# Designing a minibinder for a CDGSH-type iron-binding domain

This site asks a binder to satisfy several kinds of chemistry at once: a strand edge with backbone groups to pair, exposed hydrophobic side chains to cover, and loops carrying polar and charged residues. The target is an iron-binding zinc finger CDGSH type domain-containing protein, and the binder is a 79-residue miniprotein.

Target sequence: MTTPLKISPDPRNESMKITVRKNGPYHVSGGIPLKTVEVIYDDDGNCRTWNETKTYPLQQQQYALCRCGLSKEKPFCDGAHAPAHFVGTEAGDRKPFQKGAGITPGPFLTLADNEHLCAHAGFCQRAGGIGNLVTSPDPDAREIAIEEGGNCPSGRLVVSDTATGEAIEPDLEKSIAVIEDPVHGKHGPLWVQGGIPVIAVDGKAYEVRNRVTLCRCGRSKNKPFCDGSHLEE

Starting binder: GERTFVYDGEKPILDIEYDEDTGILTGTLNGTKERTFPMSDTDVDAYIARLMNEVPKMTSVEELEALLEELEKEVKANQ

The predicted pose of the binder on its target:
């Protein structure tokens, strides 16, 4: 029997993490599962849920993902960032999520909304929008608000129980989902799930979050985080 | 600098290191003579990314050699 060759930049760095390379790709380590998800719309054109359409082989312990948007082997880096002179300067906020969040209190739900993280995925708009829904005493409105908050891939929107203060978060396994929207011909960000550290070029981690979106189009003004710039082409 | 190894089972067959101060990638394949290559930071990340994504699909030193030769040609063509 033959076994695949193995690559290990440093055996001591086997934990799950995503490292942002200066003017280059994301280095992914620790065997993080990689999949593709597609946006599912309802008959009224609202974003409703996600459908997993591809699972990449789990035997990859380390891989590199395109950040510049120019790879011929997307979602993987093929080195195109180098001859393209990609400028990947980070602008992402290092403060904890709560420091930048606006609060909308409701009788049963409270919304923390950090608009700076918006990836423009569109899951927050159905049924009058999450900001209105969280203020309603109606049980149906509460269920929709929780659904909209949890389906937002960027982690911009956190719904909590007003009485307990506990966040109501989807239970996500540690993984990376490549977002695609074939209905509108758009190639979205990388959706990081389940609490995987993202390490900045300076070696320091951004706050570890259950949901965050990373730019792979190369045009975000909030790098490494997606800002919806992928929608402009 | 940063160091990268490739293994065949438990046997290390590639050992490369990038020195950020000099811009030199140094590498040894399967005990052969050490090679050196000038590279920018972005070129070395491109080189390493190709190894990360392609090495796990390989089962032989010969496949690795072919990739390394291809990458060396690409780096020289960009200089």
């Amino acid at each position: 029997m033959t076994t695949p060759l193995k690559i290990s930049p440093d055996p001591r760095n086997e934990s799950m993490k995503i490292t942002v390379r200066k003017n280059g790709p994301y280095h992914v380590s620790g065997g993080i599962p990689l999949k593709t998800v597609e946006v599912i719309y309802d008959d009224d054109g609202n974003c409703r849920t996600w459908n997993e359409t591809k699972t990449y082989p789990l035997q990859q312990q380390q891989y590199a993902l395109c950040r510049c948007g120019l790879s011929k082997e997307k979602p993987f880096c093929d080195g195109a960032h180098a001859p393209a002179h990609f400028v990947g300067t980070e602008a992402g906020d290092r403060k904890p999520f709560q420091k930048g969040a606006g609060i909308t209190p409701g009788p049963f739900l409270t919304l923390a909304d950090n608009e700076h993280l918006c990836a423009h995925a569109g899951f927050c708009q159905r049924a009058g929008g999450i900001g209105n829904l969280v203020t309603s005493p109606d049980p149906d409105a509460r269920e929709i608000a929780i659904e909209e908050g949890g389906n937002c891939p960027s982690g911009r929107l956190v719904v909590s129980d007003t009485a307990t203060g506990e966040a109501i978060e989807p239970d996500l396994e540690k993984s990376i989902a490549v977002i695609e929207d074939p209905v509108h011909g758009k190639h979205g960000p990388l959706w990081v799930q389940g609490g995987i550290p993202v390490i900045a070029v300076d070696g320091k981690a951004y706050e570890v979050r259950n949901r965050v979106t990373l730019c792979r189009c190369g045009r975000s003004k909030n790098k490494p985080f997606c800002d919806g710039s992928h929608l402009e082409e | 600098g940063e160091r990268t190894f490739v293994y065949d089972g438990e046997k290390p067959i590639l050992d490369i290191e990038y020195d950020e101060d000099t811009g030199i990638l140094t590498g040894t394949l399967n005990g052969t003579k050490e090679r050196t290559f000038p590279m920018s930071d972005t070129d070395v990340d491109a080189y390493i990314a190709r190894l990360m994504n392609e090495v796990p699909k390989m089962t032989s030193v010969e496949e690795l050699e072919a990739l390394l030769e291809e990458l060396e040609k690409e780096v020289k063509a960009n200089q």

Nothing here is measured in a lab: every structure and every effect comes from a computational prediction.

The starting binder pairs its first strand with the target's N-terminal strand and lays its first helix across the neighbouring surface. Each step mutates the current lead and is compared with it.

## 1. Phe5Ile + Tyr7Ile

With Phe5Ile + Tyr7Ile in the first strand, predicted affinity falls sharply. The original residues form backbone hydrogen bonds with target Ser8 and Lys6, respectively, while the variant cannot be placed reliably. Isoleucine offers the same backbone groups, so one or both aromatic rings may help hold the strand in position.

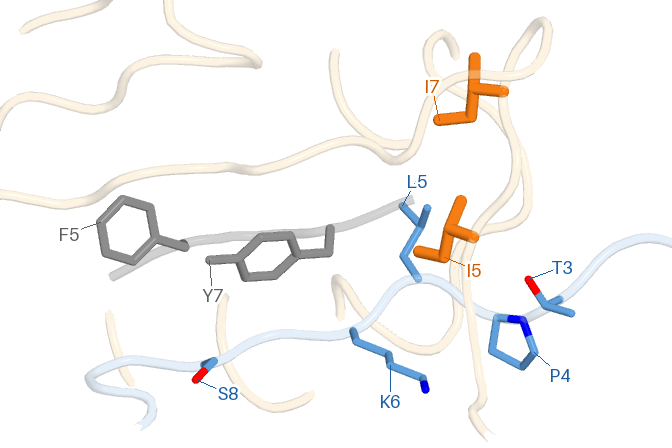
Phe5Ile + Tyr7Ile overlaid on the earlier pose near target Leu5, Lys6 and Ser8, with old side chains gray, new ones orange and target residues blue. Only one of the repeated predictions is pictured each time, with dashes for its possible hydrogen bonds; the text counts only contacts that most of the models share.

## 2. Asp43Lys

Asp43Lys reverses a charge in the first helix, and predicted affinity falls. Either side chain only grazes target Ala82. Elsewhere, binder Leu64 loses contact with target Leu5, but nothing local explains the result.

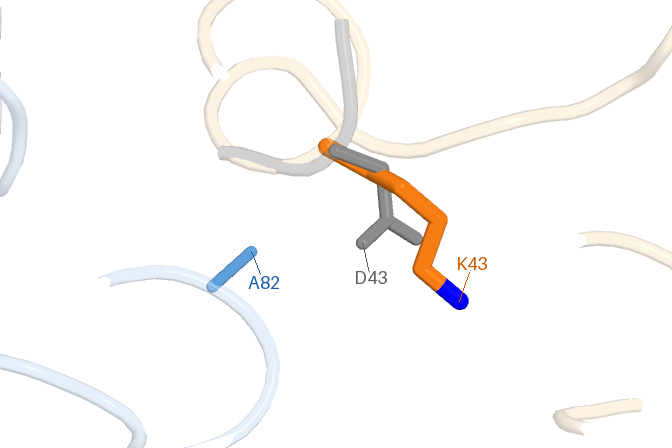
Asp43Lys beside target Ala82.

## 3. Thr4Tyr

Thr4Tyr, in the first strand, raises predicted affinity and joins the current lead. Threonine rests against target Ile7, whereas tyrosine reaches both Ile7 and Pro9. Aromatic rings stack well on proline, which plausibly accounts for the gain.

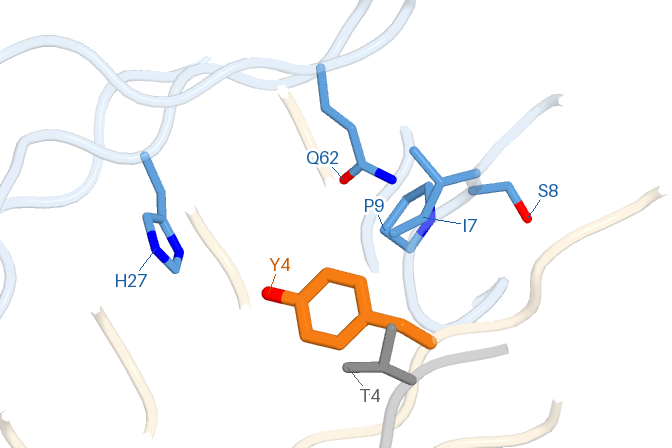
Thr4Tyr with target Ile7, Pro9, His27 and Gln62.

## 4. Ala49Arg

Ala49Arg, midway along the first helix, brings a steep fall in predicted affinity. Alanine sits against target Cys77, and with arginine no dependable binding arrangement emerges. There is probably too little room here for a long, charged side chain.

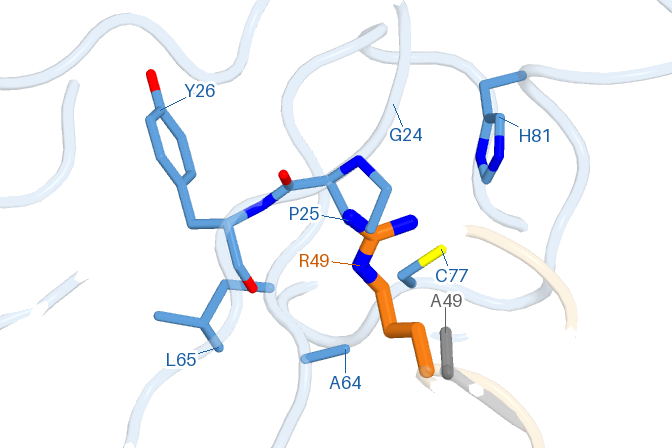
Ala49Arg overlaid on the earlier pose among target Pro25, Ala64, Cys77 and His81.

## 5. Thr42Ser

With Thr42Ser, early in the first helix, predicted affinity rises, and the mutation is carried forward. The residue keeps its backbone hydrogen bond to target His81, while its packing shifts from target Asn23 to Ala82. Removing a methyl group may let this end of the helix settle more comfortably.

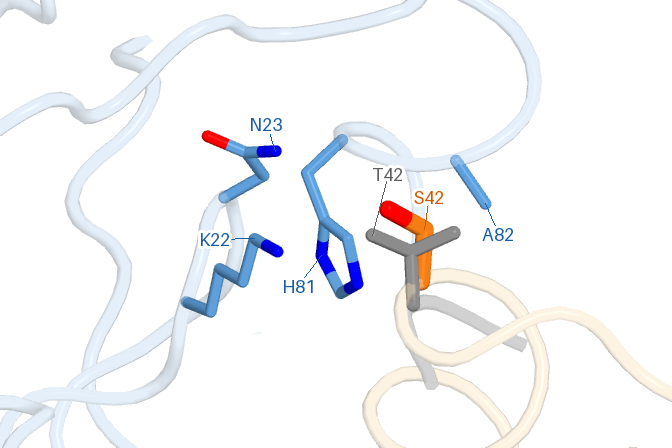
Thr42Ser with target Lys22, Asn23, His81 and Ala82.

## 6. Glu2Met + Val6Phe

Glu2Met + Val6Phe changes two first-strand residues, and predicted affinity falls a long way. Met2 lies against target Arg21 and His27 but cannot replace glutamate's salt bridge to Arg21. Phe6 touches only target Ile7, where valine also covers Leu5.

The strand gains contacts with target Pro9, Asp10 and Gln62, while the helix loses some with target His27, Ala64 and Asp78. This suggests that the binder shifts as a whole, though either mutation could be responsible.

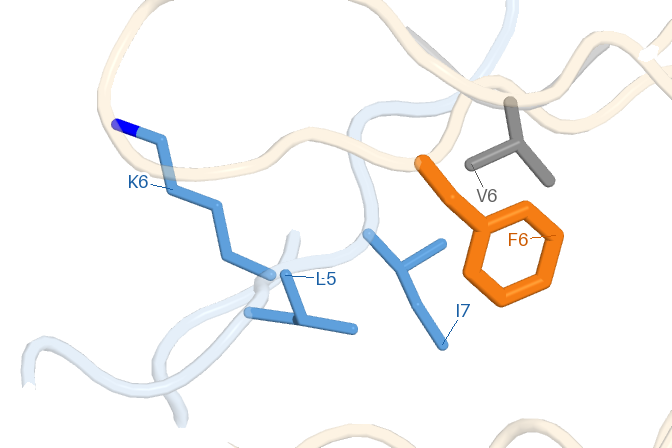
Val6Phe beside target Leu5, Lys6 and Ile7.

## 7. Leu51Val + Met52Tyr

For Leu51Val + Met52Tyr in the first helix, predicted affinity falls sharply. Valine gives up most of leucine's contact with target Ile7. Met52 packs against target His27, Gln62 and Tyr63; tyrosine leaves His27, adds Ile7 and Ala64, and forms hydrogen bonds with Gln60 and Gln62.

Elsewhere, losses include the hydrogen bond from binder Asn53 to the backbone of target Ala64. The new contacts may come at the expense of better ones, but the two mutations cannot be judged separately.

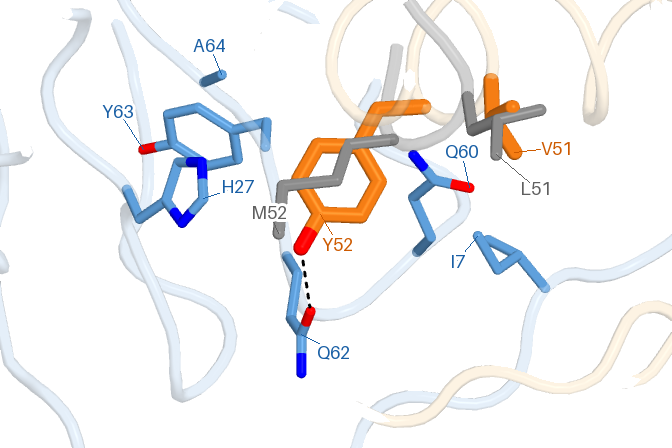
Leu51Val + Met52Tyr with target Ile7, His27, Gln62 and Tyr63.

## 8. Val6Ile + Pro56Leu

Val6Ile + Pro56Leu produces a large fall in predicted affinity. In the strand, Ile6 retains valine's contacts with target Leu5 and Ile7. At the end of the first helix, proline's packing against target Gln60 gives way to a glancing contact with Pro4.

Binder Glu54 also ends up near the like-charged target Glu73, and the binder loses contacts with target Ala64, His81 and Pro83. The helix appears to sit less well.

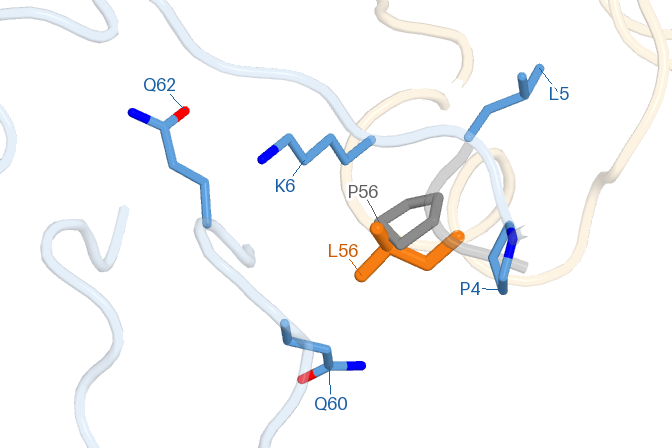
Pro56Leu near target Pro4, Lys6 and Gln60.

## 9. Pro56Ile

With Pro56Ile alone, predicted affinity falls steeply. Isoleucine preserves the contact with target Gln60, yet as in step 8, binder Glu54 approaches target Glu73 and binder Asn53 stops packing against target Ala64. The shared pattern suggests that proline matters for the backbone shape it imposes.

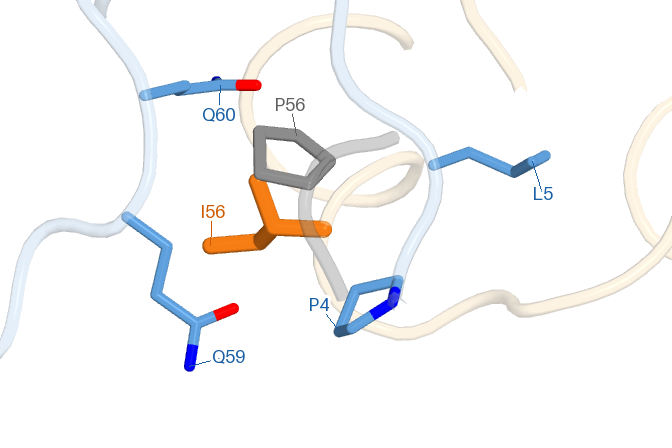
Pro56Ile near target Pro4, Gln59 and Gln60.

## 10. Ala46Ile

Ala46Ile enlarges a first-helix side chain, and predicted affinity falls sharply. Alanine lies against target Gly79, while the variant has no reliably predicted placement. Glycine lets a helix come very close, probably too close to admit a branched side chain.

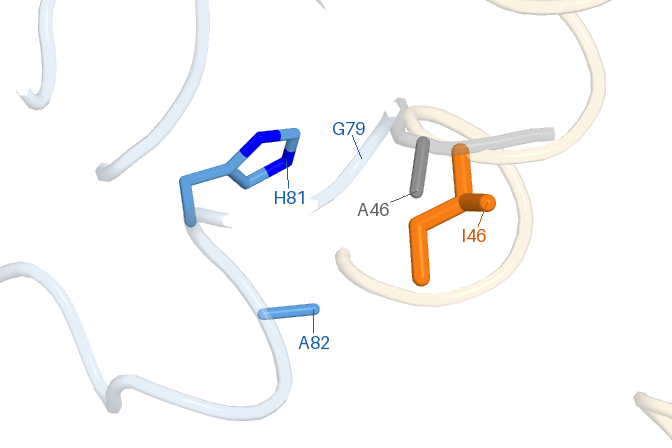
Ala46Ile overlaid on the earlier pose beside target Gly79, His81 and Ala82.

## 11. Asp43Tyr

Asp43Tyr lowers predicted affinity. Where aspartate just brushes target Ala82, tyrosine packs against Ala82 and Pro83. Binder Asn78 loses its own contact with that proline, so the ring may merely trade one interaction for another.

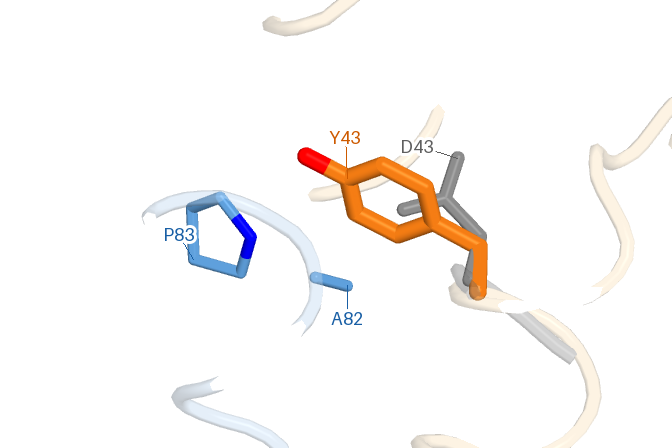
Asp43Tyr with target Ala82 and Pro83.

## 12. Asp45Asn + Met52Phe

With Asp45Asn + Met52Phe in the first helix, predicted affinity rises, and both mutations enter the current lead. Asn45 exchanges aspartate's salt bridge to target Arg21 for hydrogen bonds to Arg21 and the backbone of Lys22. Binder Asp41 also gains a salt bridge with that lysine.

Phe52 keeps methionine's contacts with target His27 and Gln62, and swaps Tyr63 for Ile7. An amide can donate a hydrogen bond that a carboxylate cannot, and a phenyl ring suits a hydrophobic neighbour, so either mutation or both could supply the gain.

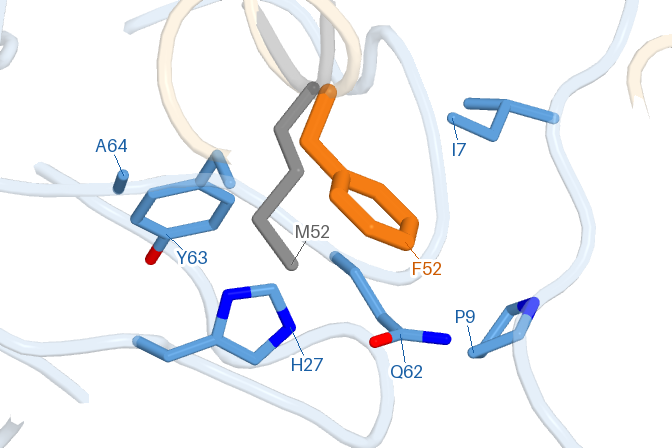
Met52Phe among target Ile7, His27, Gln62 and Tyr63.

## 13. Asp43Glu

Asp43Glu lengthens the side chain while keeping its charge, and predicted affinity falls. Contact with target Ala82 stays marginal. Some packing is gained farther along the helix, but binder Ser42 and Asn78 lose their contacts with target Ala82 and Pro83, respectively. Since lysine and tyrosine also do worse, aspartate may help shape this end of the helix.

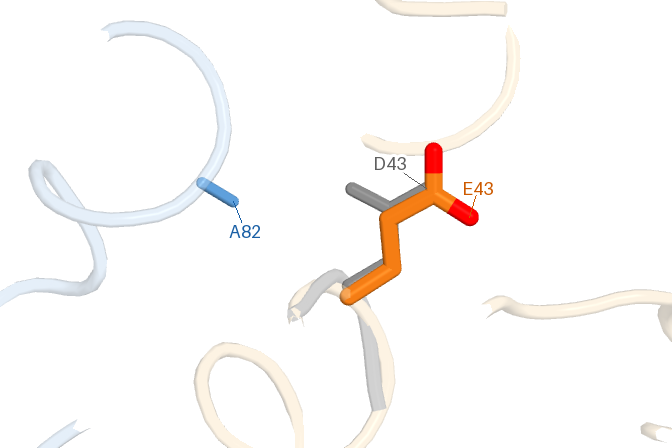
Asp43Glu beside target Ala82.

## 14. Ile13Thr

Ile13Thr, in the second strand, causes a large fall in predicted affinity. Isoleucine helps enclose target Leu5, whereas threonine makes no lasting contact with the target. The smaller, polar residue probably leaves that hydrophobic pocket incomplete.

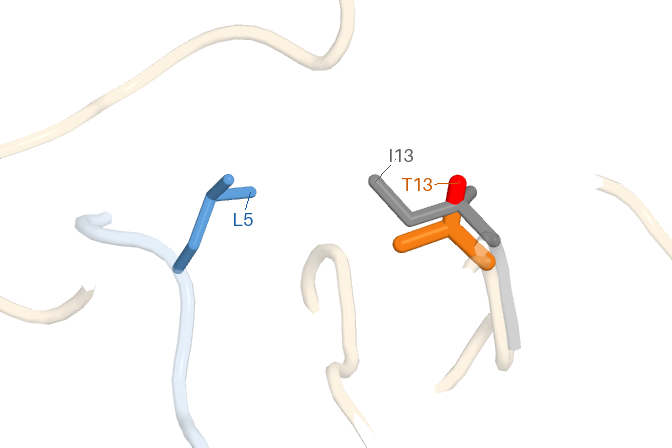
Ile13Thr beside target Leu5.

## 15. Glu2Asp

When Glu2Asp shortens a first-strand side chain, predicted affinity falls. Both acids form a salt bridge with target Arg21, and the variant even gains some packing elsewhere. The contacts leave this loss unexplained.

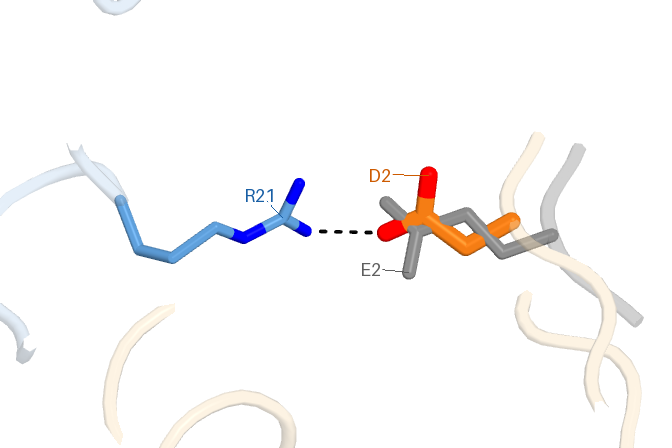
Glu2Asp beside target Arg21.

## 16. Asn45Gln

Asn45Gln extends the side chain by one carbon, and predicted affinity falls. Glutamine still bonds to target Arg21 but misses the backbone of Lys22, and binder Asp41 no longer packs against that lysine. Asparagine seems to have the reach needed to engage both target residues.

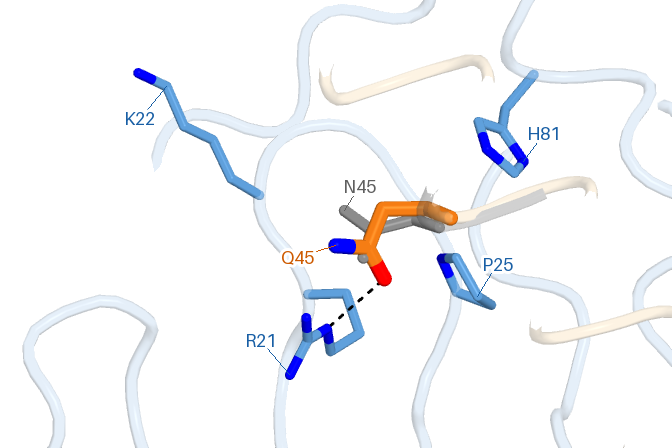
Asn45Gln with target Arg21, Lys22, Pro25 and His81.

## 17. Tyr4Arg + Leu51His

Tyr4Arg + Leu51His alters both strand and helix, and predicted affinity falls steeply. In the current lead, Tyr4 covers target Pro9 and Leu51 covers target Ile7. The variant yields no trustworthy complex. More polar side chains likely suit this nonpolar patch poorly, though neither mutation is tested alone.

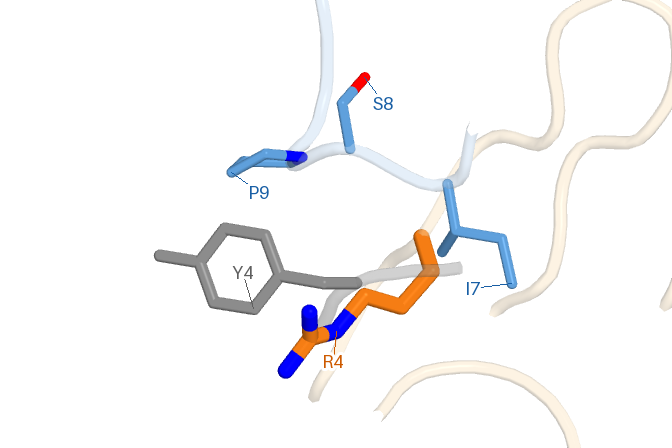
Tyr4Arg near target Ile7, Ser8 and Pro9.

## What this target wants from a binder

The best design is the one from step 12, carrying Thr4Tyr + Thr42Ser + Asp45Asn + Met52Phe. Its predicted affinity is far above that of the starting binder, and its interface is modelled with confidence.

Final binder: GERYFVYDGEKPILDIEYDEDTGILTGTLNGTKERTFPMSDSDVNAYIARLFNEVPKMTSVEELEALLEELEKEVKANQ

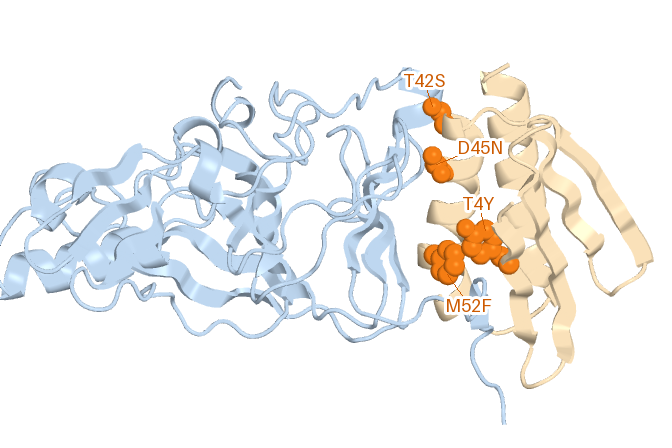
The whole final complex, with the target pale blue, the binder pale orange and the side chains that differ from the start as orange spheres.

Along the target's N-terminal segment, the predictions favor backbone pairing through binder Phe5, Tyr7 and Met58, surrounded by hydrophobic cover. Binder Val6, Ile13 and Val55 help enclose target Leu5, binder Leu51 and Phe52 meet target Ile7, and an aromatic ring at binder position 4 reaches target Pro9.

On the binder's first helix, they favor small residues facing the target's Cys77 to Ala82 stretch: serine at 42 and alanine at 46 and 49. Binder Asn53 adds hydrogen bonds to the target backbone. Around target Arg21 and Lys22, side-chain length appears to count, with glutamate preferred at binder position 2 and asparagine at 45.

The predictions argue against bulk at binder positions 46 and 49, a polar residue at 13, and replacing Pro56 or even the lightly engaged Asp43. Added contacts alone are a poor guide, since several variants gain them while predicted affinity falls.